A methionine on one of the target's helices, a turn away from a pair of acidic residues, marked the middle of this binding site. The target was a nucleotide modification associated domain-containing protein from a viral metagenome, and the binder an 85-residue minibinder that met it with two helices. All structures were modelled, and every gain, loss or tie in binding was computed rather than measured.

Target: MATNRTEQMKKIQADALELFSRKNADYGDAFAKYGVIGVLMRIEDKIQRSLSITKNGVNLVNDEGIRDTLLDLHNYSAMALMLLDE

Starting binder: SSNLSPEERREKLRNLAIAAEVLKGFASINKWLAEQFQEELEEAKRRGDKELAEGYSELVEYAKRKAKAKSEELKETLEEIAELQ

Predicted structure:
């Protein structure tokens, strides 16, 4: 059982920051150039990648990459905020 | 298949309906994105910013391609629903 949600958020944010640092080219000027709407396009790409859509309905993708996909979503949201704060 | 129980058929139809709604959403979002990038493309052209215009043109085509792909998946899903009814 987690001790509290604030501590869980701090851990996730640390993991996300580490991922952001490694994938600098993916979070770089290419999407900042196209503004917040460009970032929203990337968010939509990540939502689609996290879902499996079949005759059995809609499910989360069951692979090792789902955690990184969700951390990417976290970081793109933060990047949209960075653009809005400019 | 023809050997589905009434409950299994109803559950499969429910799952397909959910998939169809999600696919409709993805198609619609990408159509909207294409419209937004088209507006930015035209503005970049008016400013003479050729590099930015080329970038937005690529985003327009990308969004259109995704919208078409999701619309095709939706069509297939609707055909499966029709086969079960």
């Amino acid at each position: 059982m987690a001790t509290n949600r604030t501590e869980q958020m701090k851990k996730i944010q640390a993991d996300a920051l580490e991922l952001f640092s490694r994938k600098n080219a993916d979070y770089g000027d290419a999407f900042a150039k196209y503004g917040v709407i460009g970032v929203l396009m990337r968010i939509e790409d990540k939502i689609q990648r996290s879902l499996s859509i079949t005759k059995n309905g809609v499910n989360l993708v069951n692979d090792e990459g789902i955690r990184d996909t969700l951390l990417d979503l976290h970081n793109y949201s933060a990047m949209a905020l960075m653009l809005l704060d400019e | 298949s023809s050997n589905l129980s009434p409950e299994e058929r109803r559950e499969k139809l429910r799952n397909l309906a959910i998939a169809a709604e999600v696919l409709k959403g993805f198609a619609s979002i990408n159509k909207w994105l294409a419209e937004q990038f088209q507006e930015e493309l035209e503005e970049a052209k008016r400013r003479g910013d050729k590099e930015l215009a080329e970038g937005y043109s690529e985003l327009v085509e990308y969004a259109k391609r995704k919208a078409k792909a999701k619309s095709e998946e939706l069509k297939e899903t609707l055909e499966e629903i029709a086969e079960l009814q």

That methionine was the target's M41, flanked by Y34 on one side and E44 and D45 on the other. Farther along lay a strand-and-loop stretch from L51 to V58. Each mutant was compared with the parent sequence, meaning the best binder up to that point. Changes always refer to the binder.

## Mutant 1: N15E+Y62R

N15, on the first helix, lay against the target's N56 and G57. Y62, on the second, touched the target's M41 and hydrogen-bonded to D45. This mutant was predicted to bind about as well as the parent sequence, which stayed. E15 kept only N56. R62 still touched M41 and formed a salt bridge with D45, but nearby R42 on the target may have offset that attraction.

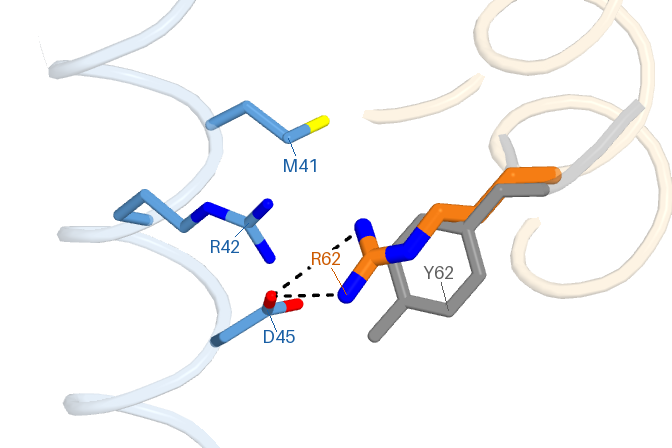
Y62R beside the target's M41, R42 and D45, with the old side chain gray, the new one orange and target residues blue. Here and below, any dashes link polar atoms that lie close in one sampled model; only those that persist from model to model count as bonds in the text.

## Mutant 2: L23K+F37Y

Both first-helix residues made nonpolar contacts, L23 with the target's I53 and F37 with its I37, G38 and M41. Predicted binding went down sharply, and the pair was dropped. No reliable bound arrangement emerged. Burying a charge or a hydroxyl against greasy surface could have been costly, though neither change was tested alone.

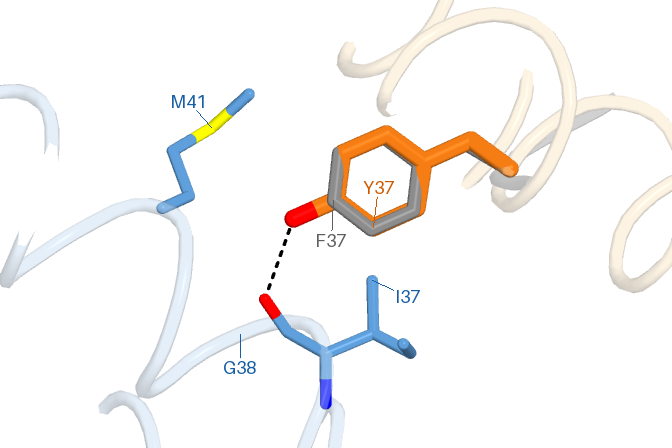
F37Y with the target's I37, G38 and M41.

## Mutant 3: L52H+G55L

On the second helix, L52 rested on the target's K33 and Y34, while G55 just grazed Y34. The computed verdict was weaker binding, so the parent sequence stood. L55 reached both target residues, but H52 hardly met K33. The binder also lost E51's salt bridge to K33 and Y56's contact with Y34, suggesting that the added bulk displaced useful neighbors.

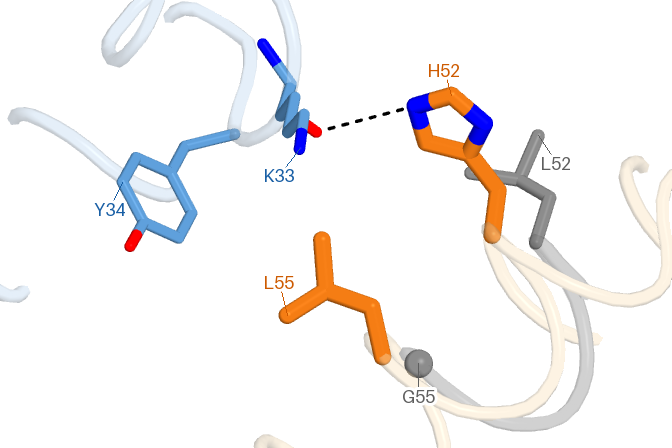
G55L and L52H with the target's K33 and Y34.

## Mutant 4: A19I+K66R

A19, on the first helix, skimmed the target's I53, T54, G57 and V58. K66, on the second, formed salt bridges with the target's E44 and D45. With these changes in place, the binder was expected to bind far more loosely, and they were discarded. The model could not place it with confidence. Isoleucine may have crowded the loop, or arginine may have fitted the acidic pair poorly.

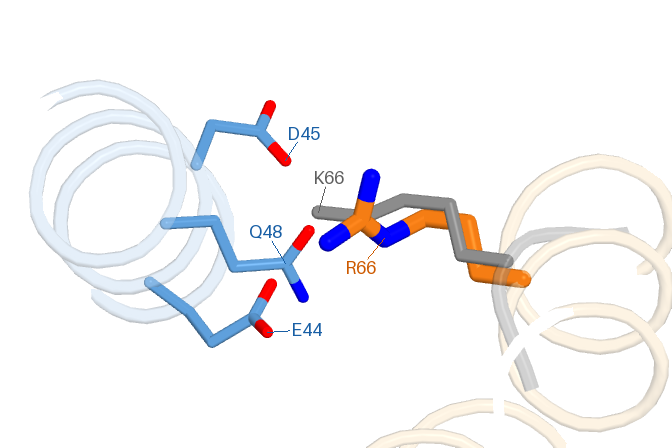
K66R, laid onto the earlier design's pose, with the target's E44, D45 and Q48.

## Mutant 5: I18Q+Y62K

I18, on the first helix, touched the target's V58, and Y62 still met M41 and D45. This mutant was predicted to bind more tightly and became the parent sequence. Q18 kept the V58 contact and added a hydrogen bond to its backbone. K62 touched only M41, which the binder's L59 no longer reached. The new bond may have helped, as may a positive charge near the acidic pair, but their shares were not separable.

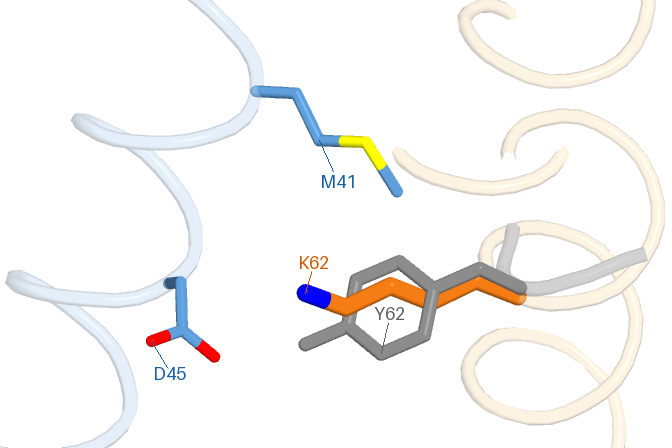
Y62K with the target's M41 and D45.

## Mutant 6: V22L+K66H

V22, on the first helix, sat against the target's I53 and V58, while K66 paired with E44 and D45. Modelled binding fell, and neither change was kept. L22 retained only V58, and H66 scarcely reached D45. Histidine is shorter than lysine and mostly uncharged, so the lost salt bridges were a plausible cause.

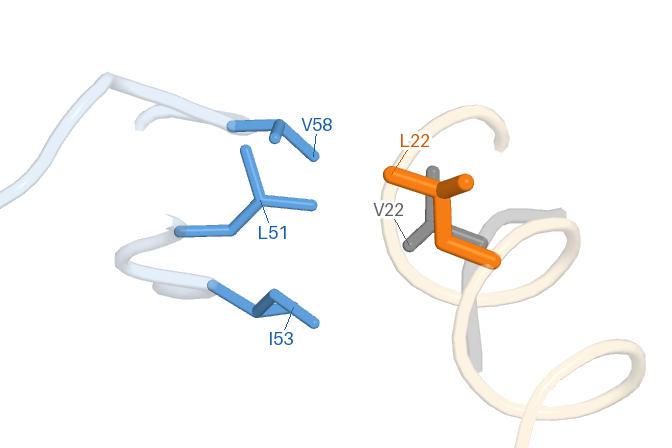
V22L with the target's L51, I53 and V58.

## Mutant 7: F26I+K62I

The ring of F26, on the first helix, spanned the target's E44, I47, Q48, L51 and I53. K62 lay on M41. The prediction was weaker binding, leaving the parent sequence in place. I62 still touched M41, but I26 met only Q48. A short, branched side chain apparently could not cover the same surface as the ring.

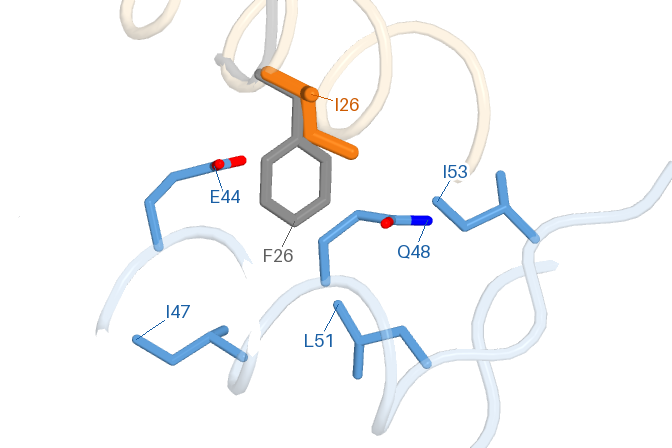
F26I with the target's E44, I47, Q48, L51 and I53.

## Mutant 8: Q18E+I29L

Q18 touched the target's V58 and hydrogen-bonded to its backbone, while I29, also on the first helix, leaned on E44. After these changes the binder was expected to bind much as before, and they were not carried forward. E18 and L29 reproduced the old contacts, as suited replacements so close in size.

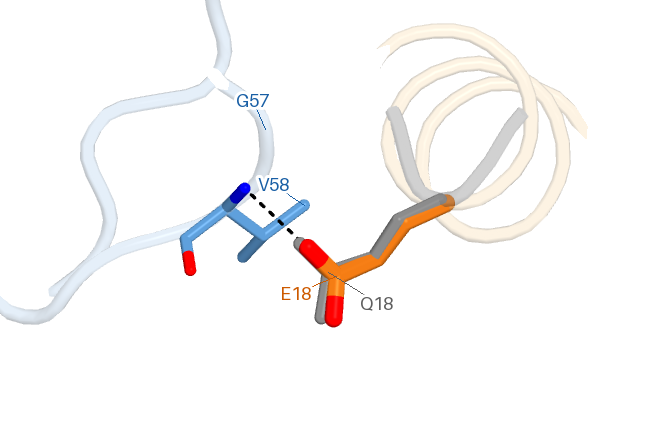
Q18E with the target's G57 and V58.

## Mutant 9: A19E+E51Q

A19 lightly brushed the target's I53, T54 and V58, and E51, on the second helix, only just reached K33. This mutant was predicted to bind much more loosely and was set aside. E19 gained a salt bridge to the target's K55, but the binder's N15 and L16 lost their hold on that loop. Q51 made no lasting contact. The larger residue at 19 probably disturbed more than its salt bridge repaid.

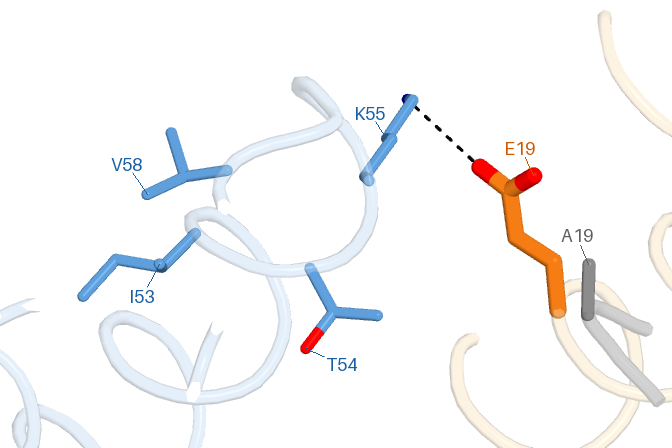
A19E with the target's I53, T54, K55 and V58.

## Mutant 10: V22E+F26H

V22 and F26 together covered the target's nonpolar patch around I53. Computed binding went down, so the parent sequence remained. H26 hydrogen-bonded to E44 and touched Q48 but gave up I47, L51 and I53. E22 kept only V58, and Q18 lost its backbone bond. Polar groups seemed a poor trade for the nonpolar cover.

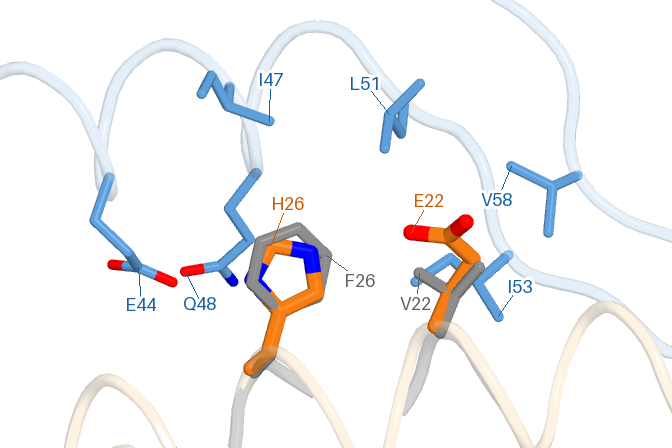
F26H and V22E with the target's E44, I47, Q48, L51, I53 and V58.

## Mutant 11: L52M+L59R

In the parent sequence, both second-helix leucines touched only the target's Y34. The predicted result was stronger binding, and this mutant became the new parent sequence. M52 reached K33 as well as Y34, while R59 stretched across Y34 and M41. Longer, flexible side chains likely followed this surface better, although neither change could be credited alone.

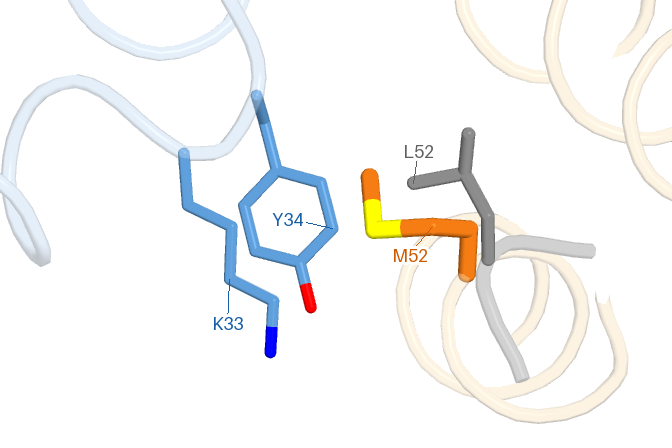
L52M with the target's K33 and Y34.

## Mutant 12: L16E+R59S

L16, on the first helix, lay along the target's K55, and R59 spanned Y34 and M41. With this pair the binder was expected to bind more loosely, and it was not kept. E16 still touched K55 but formed no salt bridge. S59 retained M41 and lost Y34, presumably being too short to reach both.

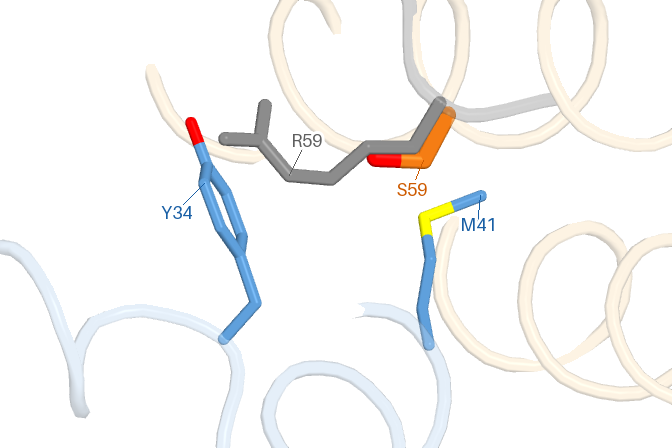
R59S with the target's Y34 and M41.

## Mutant 13: L23Y+K70M

L23 touched the target's I53, and K70, on the second helix, touched Q48. This mutant was predicted to bind about like the parent sequence, which was retained. Y23 stayed on I53 and added a hydrogen bond to its backbone, while M70 nearly lost Q48. A gain and a loss may have cancelled, or both may have been minor.

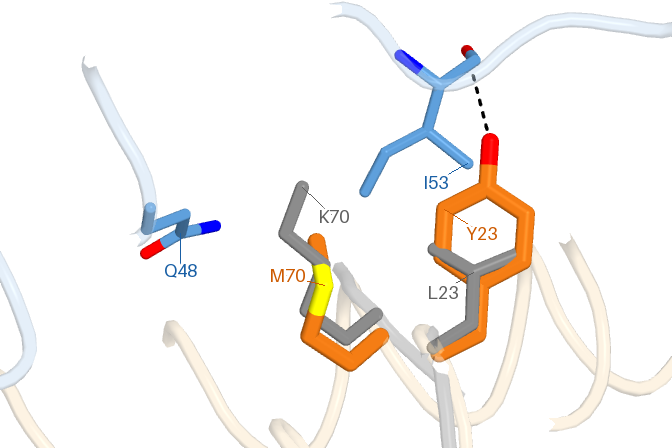
L23Y and K70M with the target's Q48 and I53.

## Mutant 14: Q18W+E80W

Q18 held the target's V58, while E80, late in the second helix, grazed K55. Modelled binding stayed roughly level, and the parent sequence was unchanged. W80 lay against T54 and K55, and W18 touched V58 without the hydrogen bond. The binder's N15 left the loop and V22 left I53, so the large rings seemed to exchange one set of contacts for another.

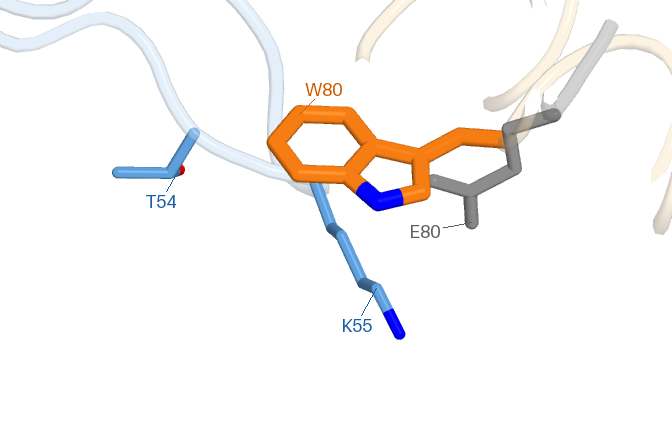
E80W with the target's T54 and K55.

## Mutant 15: G55N+K66R

G55 made only glancing contact with the target's Y34, and K66 bridged E44 and D45. The computed verdict was far weaker binding, so both changes were dropped. R66 kept the salt bridges and added a hydrogen bond to Q48, while N55 met Y34. The binder's E51 lost its salt bridge to K33, but the contacts hardly explained so large a fall. Both changed positions had also featured in earlier losses.

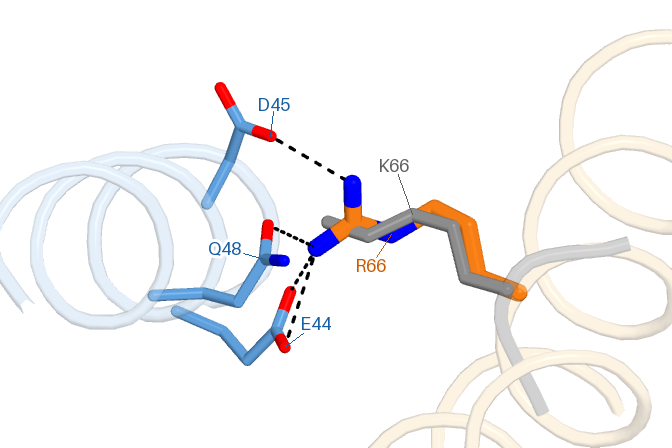
K66R with the target's E44, D45 and Q48.

## Mutant 16: N30Q+R59Y

N30, on the first helix, hydrogen-bonded to the target's E44, and R59 lay over Y34 and M41. Once changed, the binder was expected to bind far more loosely, and the parent sequence stood. Q30 and Y59 kept the same partners, so the contacts gave no explanation. Strain from a longer amide or a rigid ring was only a guess.

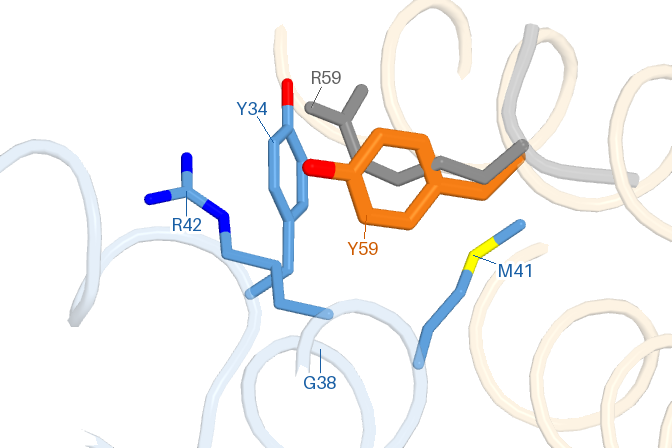
R59Y with the target's Y34, G38, M41 and R42.

## Mutant 17: A19N+F26W

A19 sat lightly against the target's I53, T54 and V58, and F26 covered the patch from E44 to I53. This mutant was predicted to bind more loosely and was not kept. N19 touched I53 and G57 and hydrogen-bonded to the T54 backbone, but W26 lost E44 and I47. The binder's L16, V22 and W32 also lost contacts, suggesting that the extra bulk shifted the first helix.

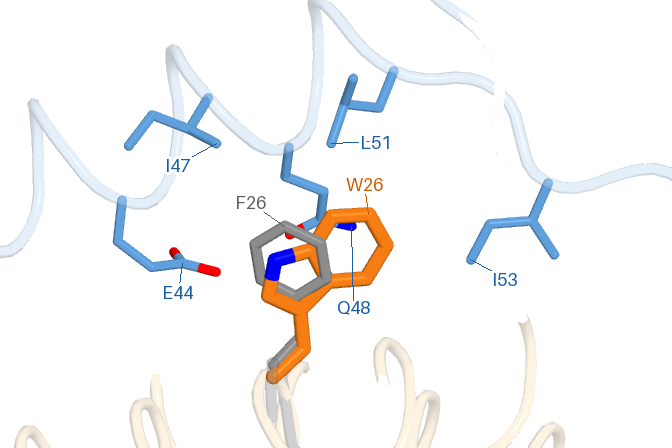
F26W with the target's E44, I47, Q48, L51 and I53.

## The final binder and what the target wanted

The best design was mutant 11, carrying I18Q+L52M+L59R+Y62K. It had a confidently modelled interface and was predicted to bind far better than the starting binder.

Final binder: SSNLSPEERREKLRNLAQAAEVLKGFASINKWLAEQFQEELEEAKRRGDKEMAEGYSERVEKAKRKAKAKSEELKETLEEIAELQ

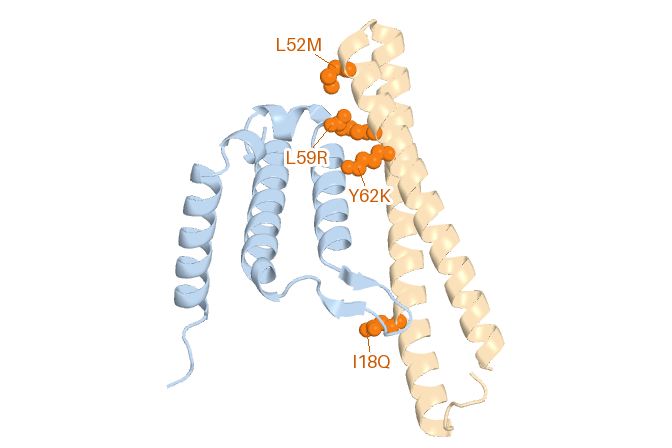
The whole final complex, target pale blue and binder pale orange, with side chains that differ from the start as orange spheres.

Because changes came in pairs, the preferences at single positions remained inferences. On the binder's first helix, the predictions favored phenylalanine at 26, alanine at 19 and valine at 22 against the target's nonpolar patch and loop. Leucine or tyrosine served at 23. Position 18 was more tolerant, with glutamine or glutamate able to bond to the target's V58 backbone. The binder's N30 met E44, while L33 and F37 covered M41.

On the second helix, the predictions favored long, flexible side chains over the target's K33, Y34 and M41, namely methionine at 52, arginine at 59 and lysine at 62. They also favored keeping glycine at 55 and lysine at 66, facing the acidic pair. The things to avoid were extra bulk at 19 or 55, a replacement for F26 or K66, and a very short or aromatic residue at 59. A new hydrogen bond or salt bridge was no guarantee of better predicted binding, especially when it came at the expense of existing contacts.